User: The target is an Hfq-related domain-containing protein from Cyanobacteriota: MYKMLTEFDTSLPSIKQVQKLIQENTQIELKLITGDVIAGKVLWQDLQCFCIMSEDNQKTTVWKQAIAFLKVGE
The starting binder is a nanobody: QVQLQESGGGLVQAGGSLRLSCAASGTDISKRPHGWYRQAPGKERELVASIAPLNTTDYADSVKGRFTISRDNAKNTVYLQMNSLKPEDTAVYYCAVSKTYVISPNGPYSYWGQGTQVTVSS

The predicted pose of the binder on its target:
């Protein structure tokens, strides 16, 4: 069984960055490896996923391995 | 309620330039991703350029360096500057505004304009 997805390491700089984005309700954009661009705010994260809330309160769950980059507003 | 009106298309010689405009009403262009798509006869619609609220821009490989997407939030208008046009750029160009705050290379979850014809002659 894989064990690499059983714990969430909050010491990682990337995890800390996203925790701050969630706390501050910061606008972001995600570029996916599929070519899609998603605009919104990170509502929550876990080991594998971000949940992105759009301005109209719709939620999209994005698997982290599909992300090419995250762009931060402000 | 959301309406998009494209303008600026036409016939142009290869190597020429055109600027397309997409005037929007019923939506605030500063809040949503926008795209320009094109469709030539017998081909699938393809994303040419997109711009998102924080200015993430994308271009199809075939137009990089020649086309520039931009917007004027005060006029609620999105532009596509097309330089160094080639016969291969001949297509109907459509402005799109994302319904879902996601803009996709092949995804149609958008409000669409009527299209404007661009014809590039050799």
């Amino acid at each position: 069984m894989y064990k690499m997805l059983t714990e969430f390491d909050t010491s990682l700089p990337s995890i800390k960055q996203v925790q701050k984005l969630i706390q501050e309700n910061t606008q972001i954009e995600l570029k996916l490896i599929t070519g899609d661009v998603i605009a919104g705010k990170v509502l929550w994260q876990d080991l594998q996923c971000f949940c992105i809330m759009s301005e109209d309160n719709q939620k999209t769950t994005v698997w982290k391995q599909a992300i090419a980059f995250l762009k931060v507003g402000e | 309620q959301v309406q998009l009106q494209e303008s600026g298309g036409g016939l142009v010689q290869a190597g020429g330039s055109l600027r397309l405009s997409c005037a929007a009403s019923g939506t605030d262009i500063s809040k949503r991703p926008h795209g320009w798509y094109r469709q030539a006869p017998g081909k699938e619609r393809e994303l040419v350029a997109s711009i998102a609220p924080l200015n993430t821009t994308d271009y199809a490989d075939s137009v990089k360096g020649r086309f520039t997407i931009s917007r004027d939030n005060a006029k609620n208008t999105v532009y596509l500057q097309m330089n160094s046009l080639k016969p291969e750029d001949t297509a109907v160009y459509y402005c799109a505004v994302s319904k879902t705050y996601v803009i996709s290379p092949n995804g149609p979850y958008s409000y669409w304009g009527q299209g404007t014809q661009v014809t590039v002659s050799s």
Where do they meet?

Model: Mainly along the target's strands at Ile28 to Lys31 and Gly35 to Ala39, and around its Ser54 to Asp56, which the binder's CDR2 and CDR3 loops reach. Numbering is sequential along each chain, without an antibody scheme. Every structure and outcome here is computed, not measured.

User: The first step is S104G, in CDR3. What happens?

Model: Binder Ser104 hydrogen-bonds to target Asp36. With glycine, computed binding goes up, making this the incumbent, the design that subsequent swaps build on and are compared with. Gly104 only grazes target Gly35 and Asp36, so flexibility or room may matter more here than that bond.

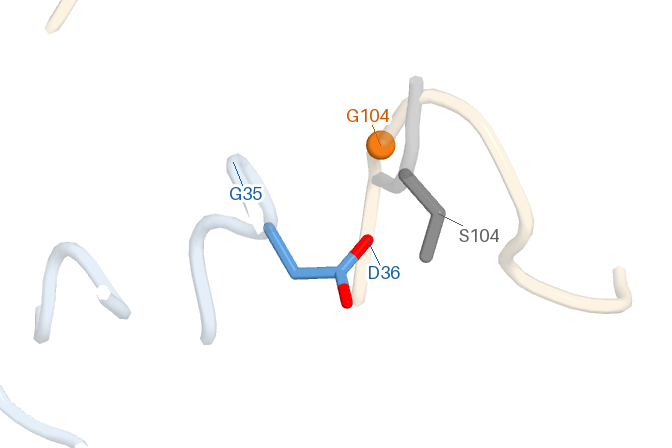
S104G near target Gly35 and Asp36, with the old side chain gray, the new one orange and target residues blue. These views use one predicted model apiece and draw its polar contacts as dashes; only those that persist from model to model count as bonds in the text.

User: What about T100R?

Model: Binder Thr100 has no lasting contact with the target. The swap is predicted to be neutral and is not kept. Arginine reaches target Gln58, apparently for little gain.

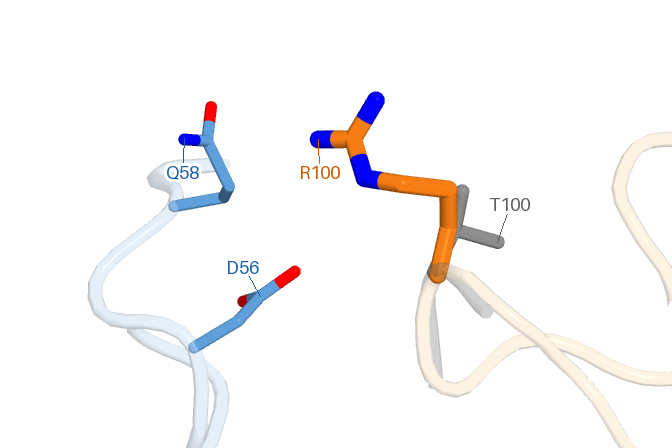
T100R with target Asp56 and Gln58.

User: And V102F?

Model: Binder Val102 rests against target Asp36 and Ile38. Phenylalanine is predicted to weaken binding. It retains only Ile38, while binder Pro33 and Thr56 lose contact with target Ala39 and Val37, respectively. The ring may be too bulky.

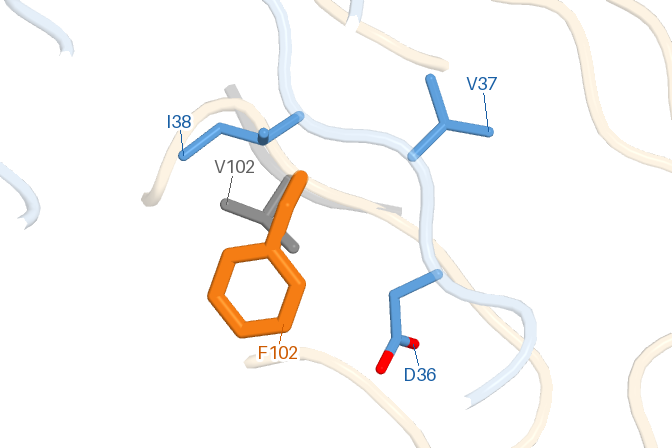
V102F with target Asp36, Val37 and Ile38.

User: How does P53Y/Y101N fare?

Model: Binder Pro53 sits against target Ala39. Binder Tyr101 pairs its backbone with that alanine and lies across target Ser54, Glu55 and Asp56. Computed binding goes down sharply. No reliable binding arrangement emerges, and neither swap can be singled out.

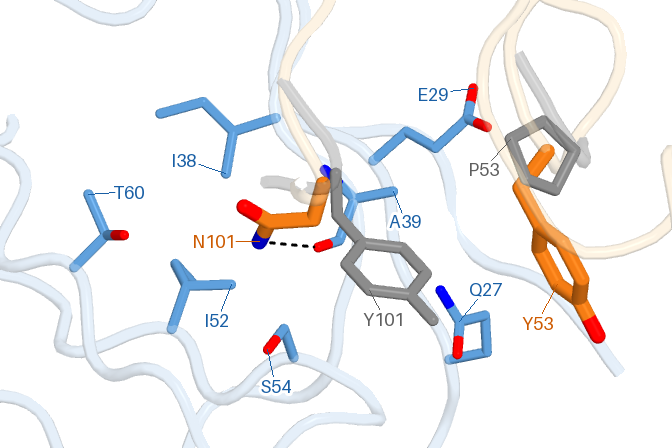
P53Y/Y101N with target residues including Glu29, Ala39 and Ser54.

User: What does T56S/G104A do?

Model: Binder Thr56 hydrogen-bonds to target Glu29 through both backbone and side chain, and touches target Val37 and Phe69. Binder Gly104 skims target Gly35 and Asp36. The pair comes out far behind in the prediction. The binder's placement becomes uncertain, so contacts cannot show which swap is responsible.

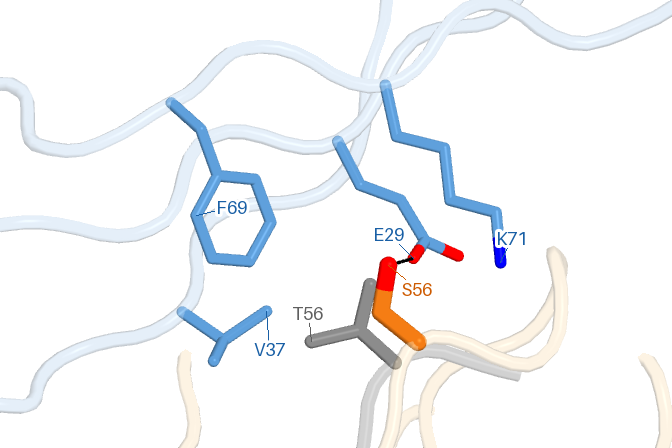
T56S with target Glu29, Val37, Phe69 and Lys71.

User: And V102I/G107N?

Model: Binder Val102 touches target Asp36 and Ile38, while binder Gly107 makes no consistent contact. Together the swaps are predicted to be beneficial, and both join the incumbent. Ile102 lies against target Ile38, and Asn107 brushes target Asp36. A slightly larger aliphatic group may suit Ile38, but the credit cannot be divided.

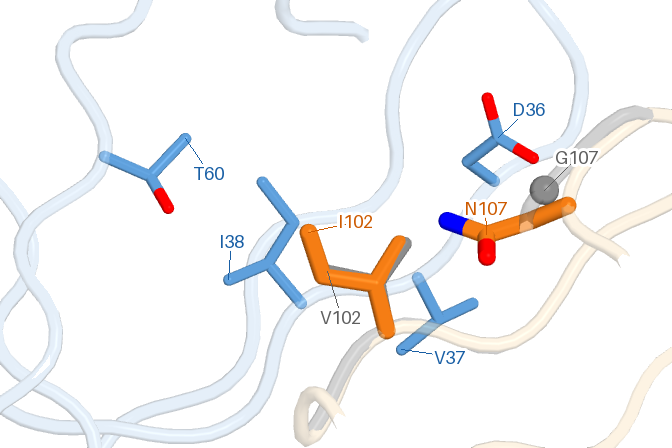
V102I/G107N with target Asp36, Val37, Ile38 and Thr60.

User: What comes of I103G?

Model: Binder Ile103 forms a backbone-to-backbone hydrogen bond with target Val37. Glycine is predicted to weaken binding greatly. That bond survives, but binder Ala52 loses its contact with target Glu29, and binder Thr56 its backbone bond there. Isoleucine's branched side chain may hold CDR3 in a strand-like shape that seats the whole binder.

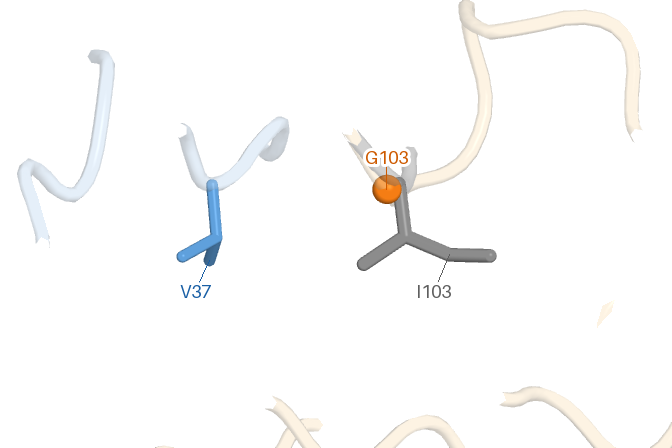
I103G with target Val37.

User: And I103Y, at the same position?

Model: Against isoleucine, with its backbone bond to target Val37, computed binding goes down steeply. Tyrosine keeps the bond and adds side-chain contact with Val37. Binder Asn106 gains bonds to target Asp36, though binder Pro33 leaves target Ala39, as it does with glycine. Isoleucine's shape seems to count for more than bulk.

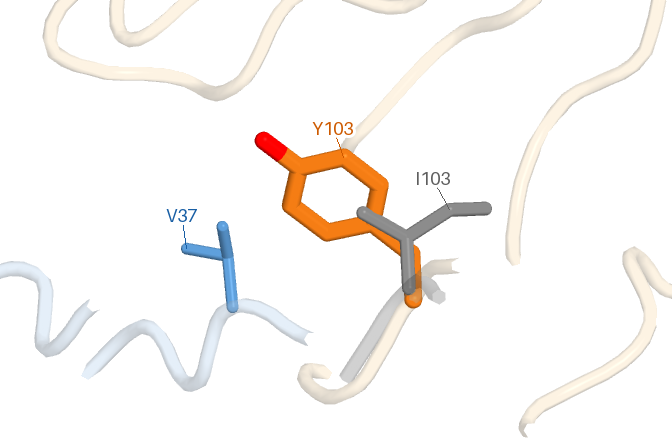
I103Y with target Val37.

User: What about Y101D?

Model: Binder Tyr101 has its backbone bond to target Ala39 and its ring on target Ser54, Glu55 and Asp56. Aspartate comes out behind in the prediction. It retains Ala39 and Ser54 and bonds to the backbone of Glu55, but probably pays for bringing negative charge to an acidic patch.

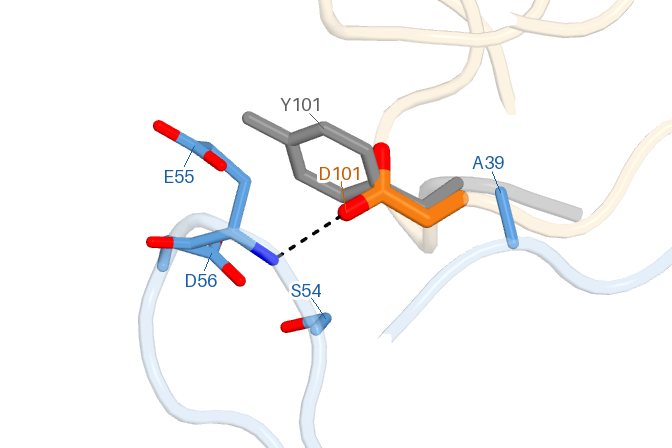
Y101D with target Ala39, Ser54, Glu55 and Asp56.

User: How does T56L do?

Model: Binder Thr56 bonds to target Glu29 and touches target Val37 and Phe69. Leucine is predicted to be deleterious. It preserves the backbone bond and the nonpolar contacts, but has no hydroxyl to offer Glu29, which is the likely cost.

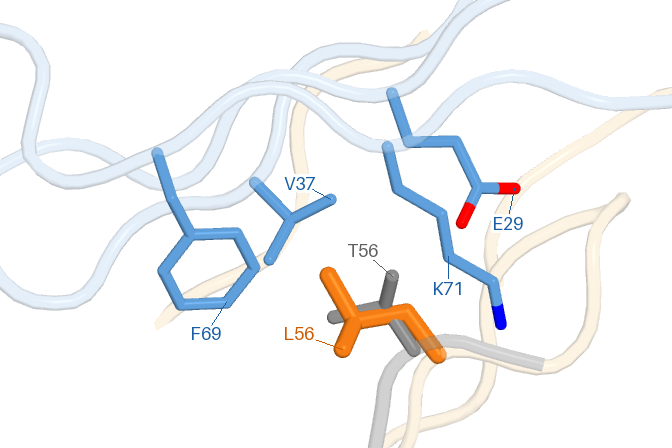
T56L with target Glu29, Val37, Phe69 and Lys71.

User: And P105L?

Model: Binder Pro105 nestles against target Gly35. The swap is predicted to weaken binding substantially. Leucine loses that contact and only grazes target Asp36. Proline's compact ring probably both shapes the loop and fits against a residue with no side chain.

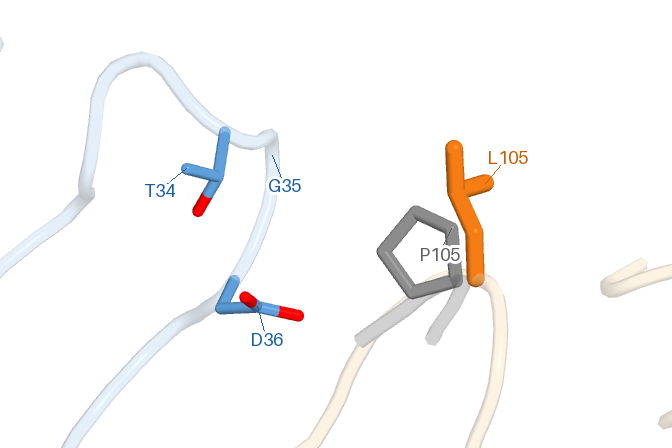
P105L with target Thr34, Gly35 and Asp36.

User: What does K31T do, in CDR1?

Model: Binder Lys31 forms a salt bridge with target Glu55. Computed binding stays about level, and the incumbent keeps lysine. Threonine still touches Glu55, suggesting that the charge pairing adds little.

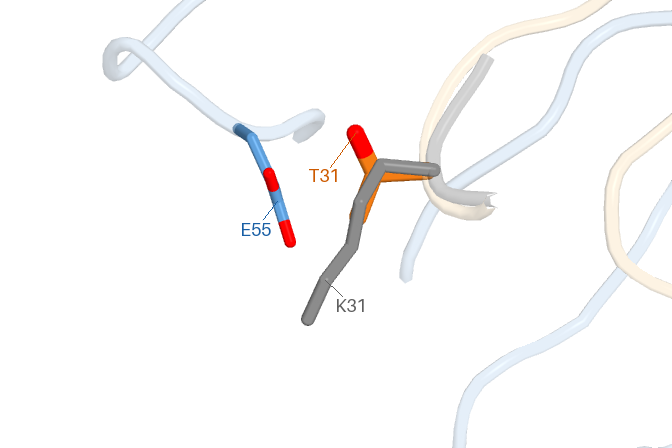
K31T with target Glu55.

User: How about L54Y?

Model: Binder Leu54 tucks against target Gln27, Ile28, Glu29 and Gly73, with backbone bonds to target Glu29 and Lys71. Tyrosine comes out behind in the prediction. The bonds remain, but it trades target Ile28 for Glu74. The longer ring may sit less snugly than leucine.

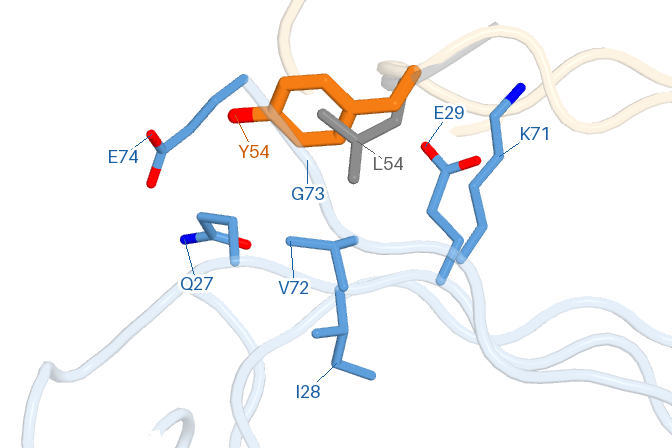
L54Y with target Gln27, Ile28, Glu29 and Lys71 through Glu74.

User: And Y101G?

Model: Binder Tyr101 still bonds to the backbone of target Ala39 and covers target Ser54, Glu55 and Asp56. Glycine is predicted to strengthen binding and enters the incumbent. The backbone bond stays, while binder Arg32 now touches target Glu55 and forms a salt bridge with target Asp56. Binder Leu54 also gains target Val72. Removing the ring seems to open the acidic patch to a positive partner, whereas aspartate brings a like charge.

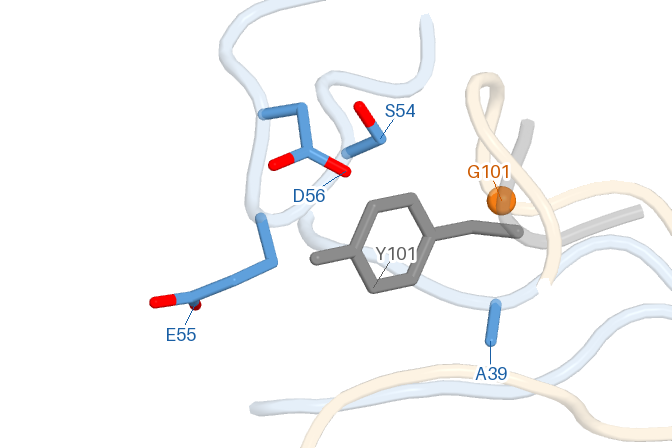
Y101G with target Ala39, Ser54, Glu55 and Asp56.

User: What happens with G104L?

Model: Binder Gly104 lightly touches target Gly35 and Asp36. With leucine, computed binding goes down a long way. Leu104 merely brushes Asp36, binder Ile103 loses its backbone bond to target Val37, and binder Thr56 loses its own to target Glu29. A side chain here probably strains or crowds the loop, consistent with glycine's advantage over serine.

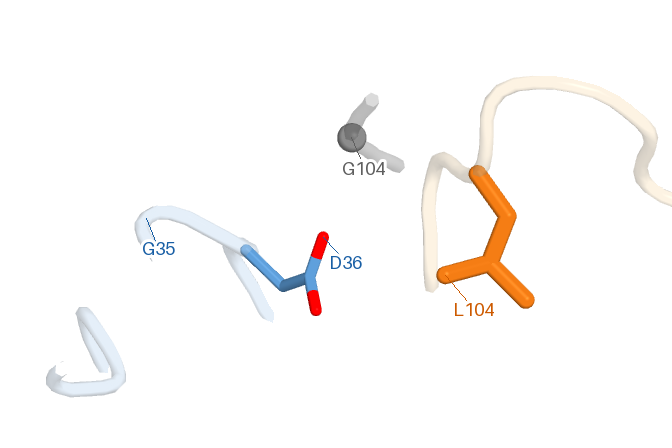
G104L with target Gly35 and Asp36.

User: And I102N?

Model: In the incumbent, binder Ile102 contacts both Asp36 and Ile38 of the target. Asparagine is predicted to be deleterious. It touches the same residues, so the likely difference is chemical: a polar amide is a poor partner for nonpolar Ile38.

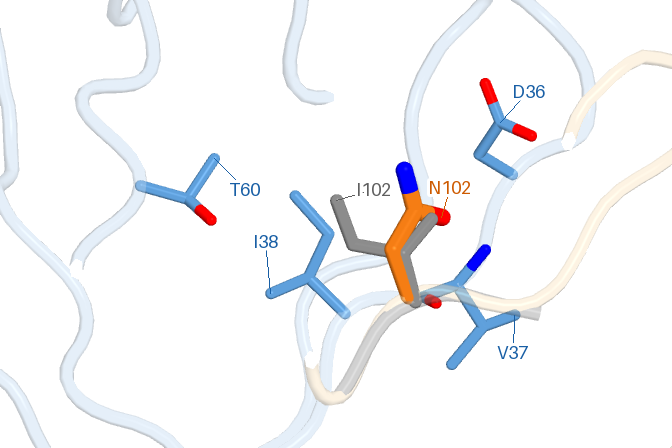
I102N with target Asp36, Val37, Ile38 and Thr60.

User: What about P53R?

Model: Binder Pro53 rests on target Ala39. Arginine is predicted to weaken binding. It gains hydrogen bonds to target Gln27 and Glu29 and a salt bridge with target Glu55, but leaves Ala39. Binder Arg32 also loses Glu55, and binder Thr56 its backbone bond to Glu29. The new contacts seem not to repay the disturbance.

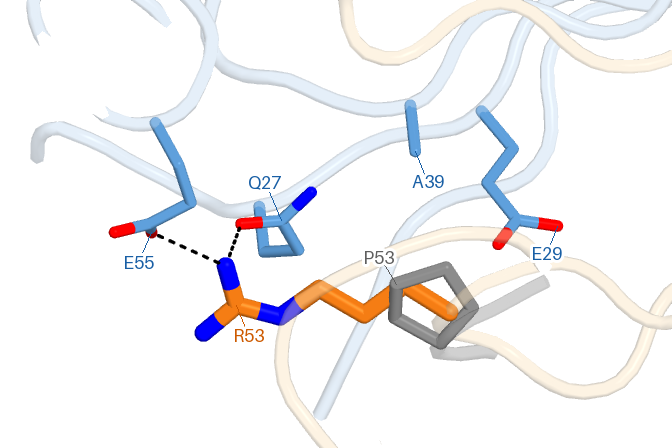
P53R with target Gln27, Glu29, Ala39 and Glu55.

User: Which design is best overall?

Model: The one carrying Y101G/V102I/S104G/G107N, which comes out far ahead of the start in the prediction and has a confidently modelled interface: QVQLQESGGGLVQAGGSLRLSCAASGTDISKRPHGWYRQAPGKERELVASIAPLNTTDYADSVKGRFTISRDNAKNTVYLQMNSLKPEDTAVYYCAVSKTGIIGPNNPYSYWGQGTQVTVSS

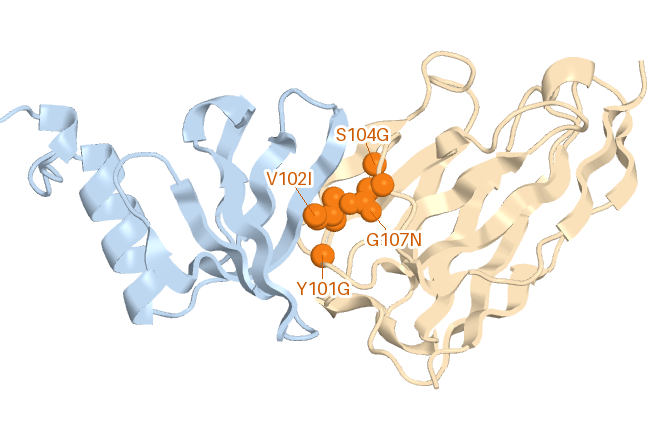
The final complex, with the target pale blue, the binder pale orange and side chains that differ from the start as orange spheres.

User: So what does this target want from a binder?

Model: The predictions favor a CDR3 that pairs like a strand, with binder positions 101 and 103 bonded to the backbone of target Ala39 and Val37. Glycine is preferred at 101, apparently letting binder Arg32 reach target Glu55 and Asp56. Position 102 suits a medium aliphatic side chain against target Ile38, followed by isoleucine at 103, glycine at 104 and proline at 105 against target Gly35. The contribution of binder Asn107 is unresolved.

In CDR2, they favor Pro53 on target Ala39, Leu54 between the target's Ile28 and Gly73, and Thr56 with its hydroxyl on target Glu29. Binder Asp58 holds a salt bridge with target Lys31, though no step tests it.

They disfavor aromatic rings at binder positions 54, 102 and 103, negative charge at 101, a polar amide at 102, glycine at 103, leucine at 56 or 104, and replacing the prolines at 53 and 105. Extra contacts alone do not improve predicted binding, and side chains that let the loops lie close along the target's strands appear to matter more.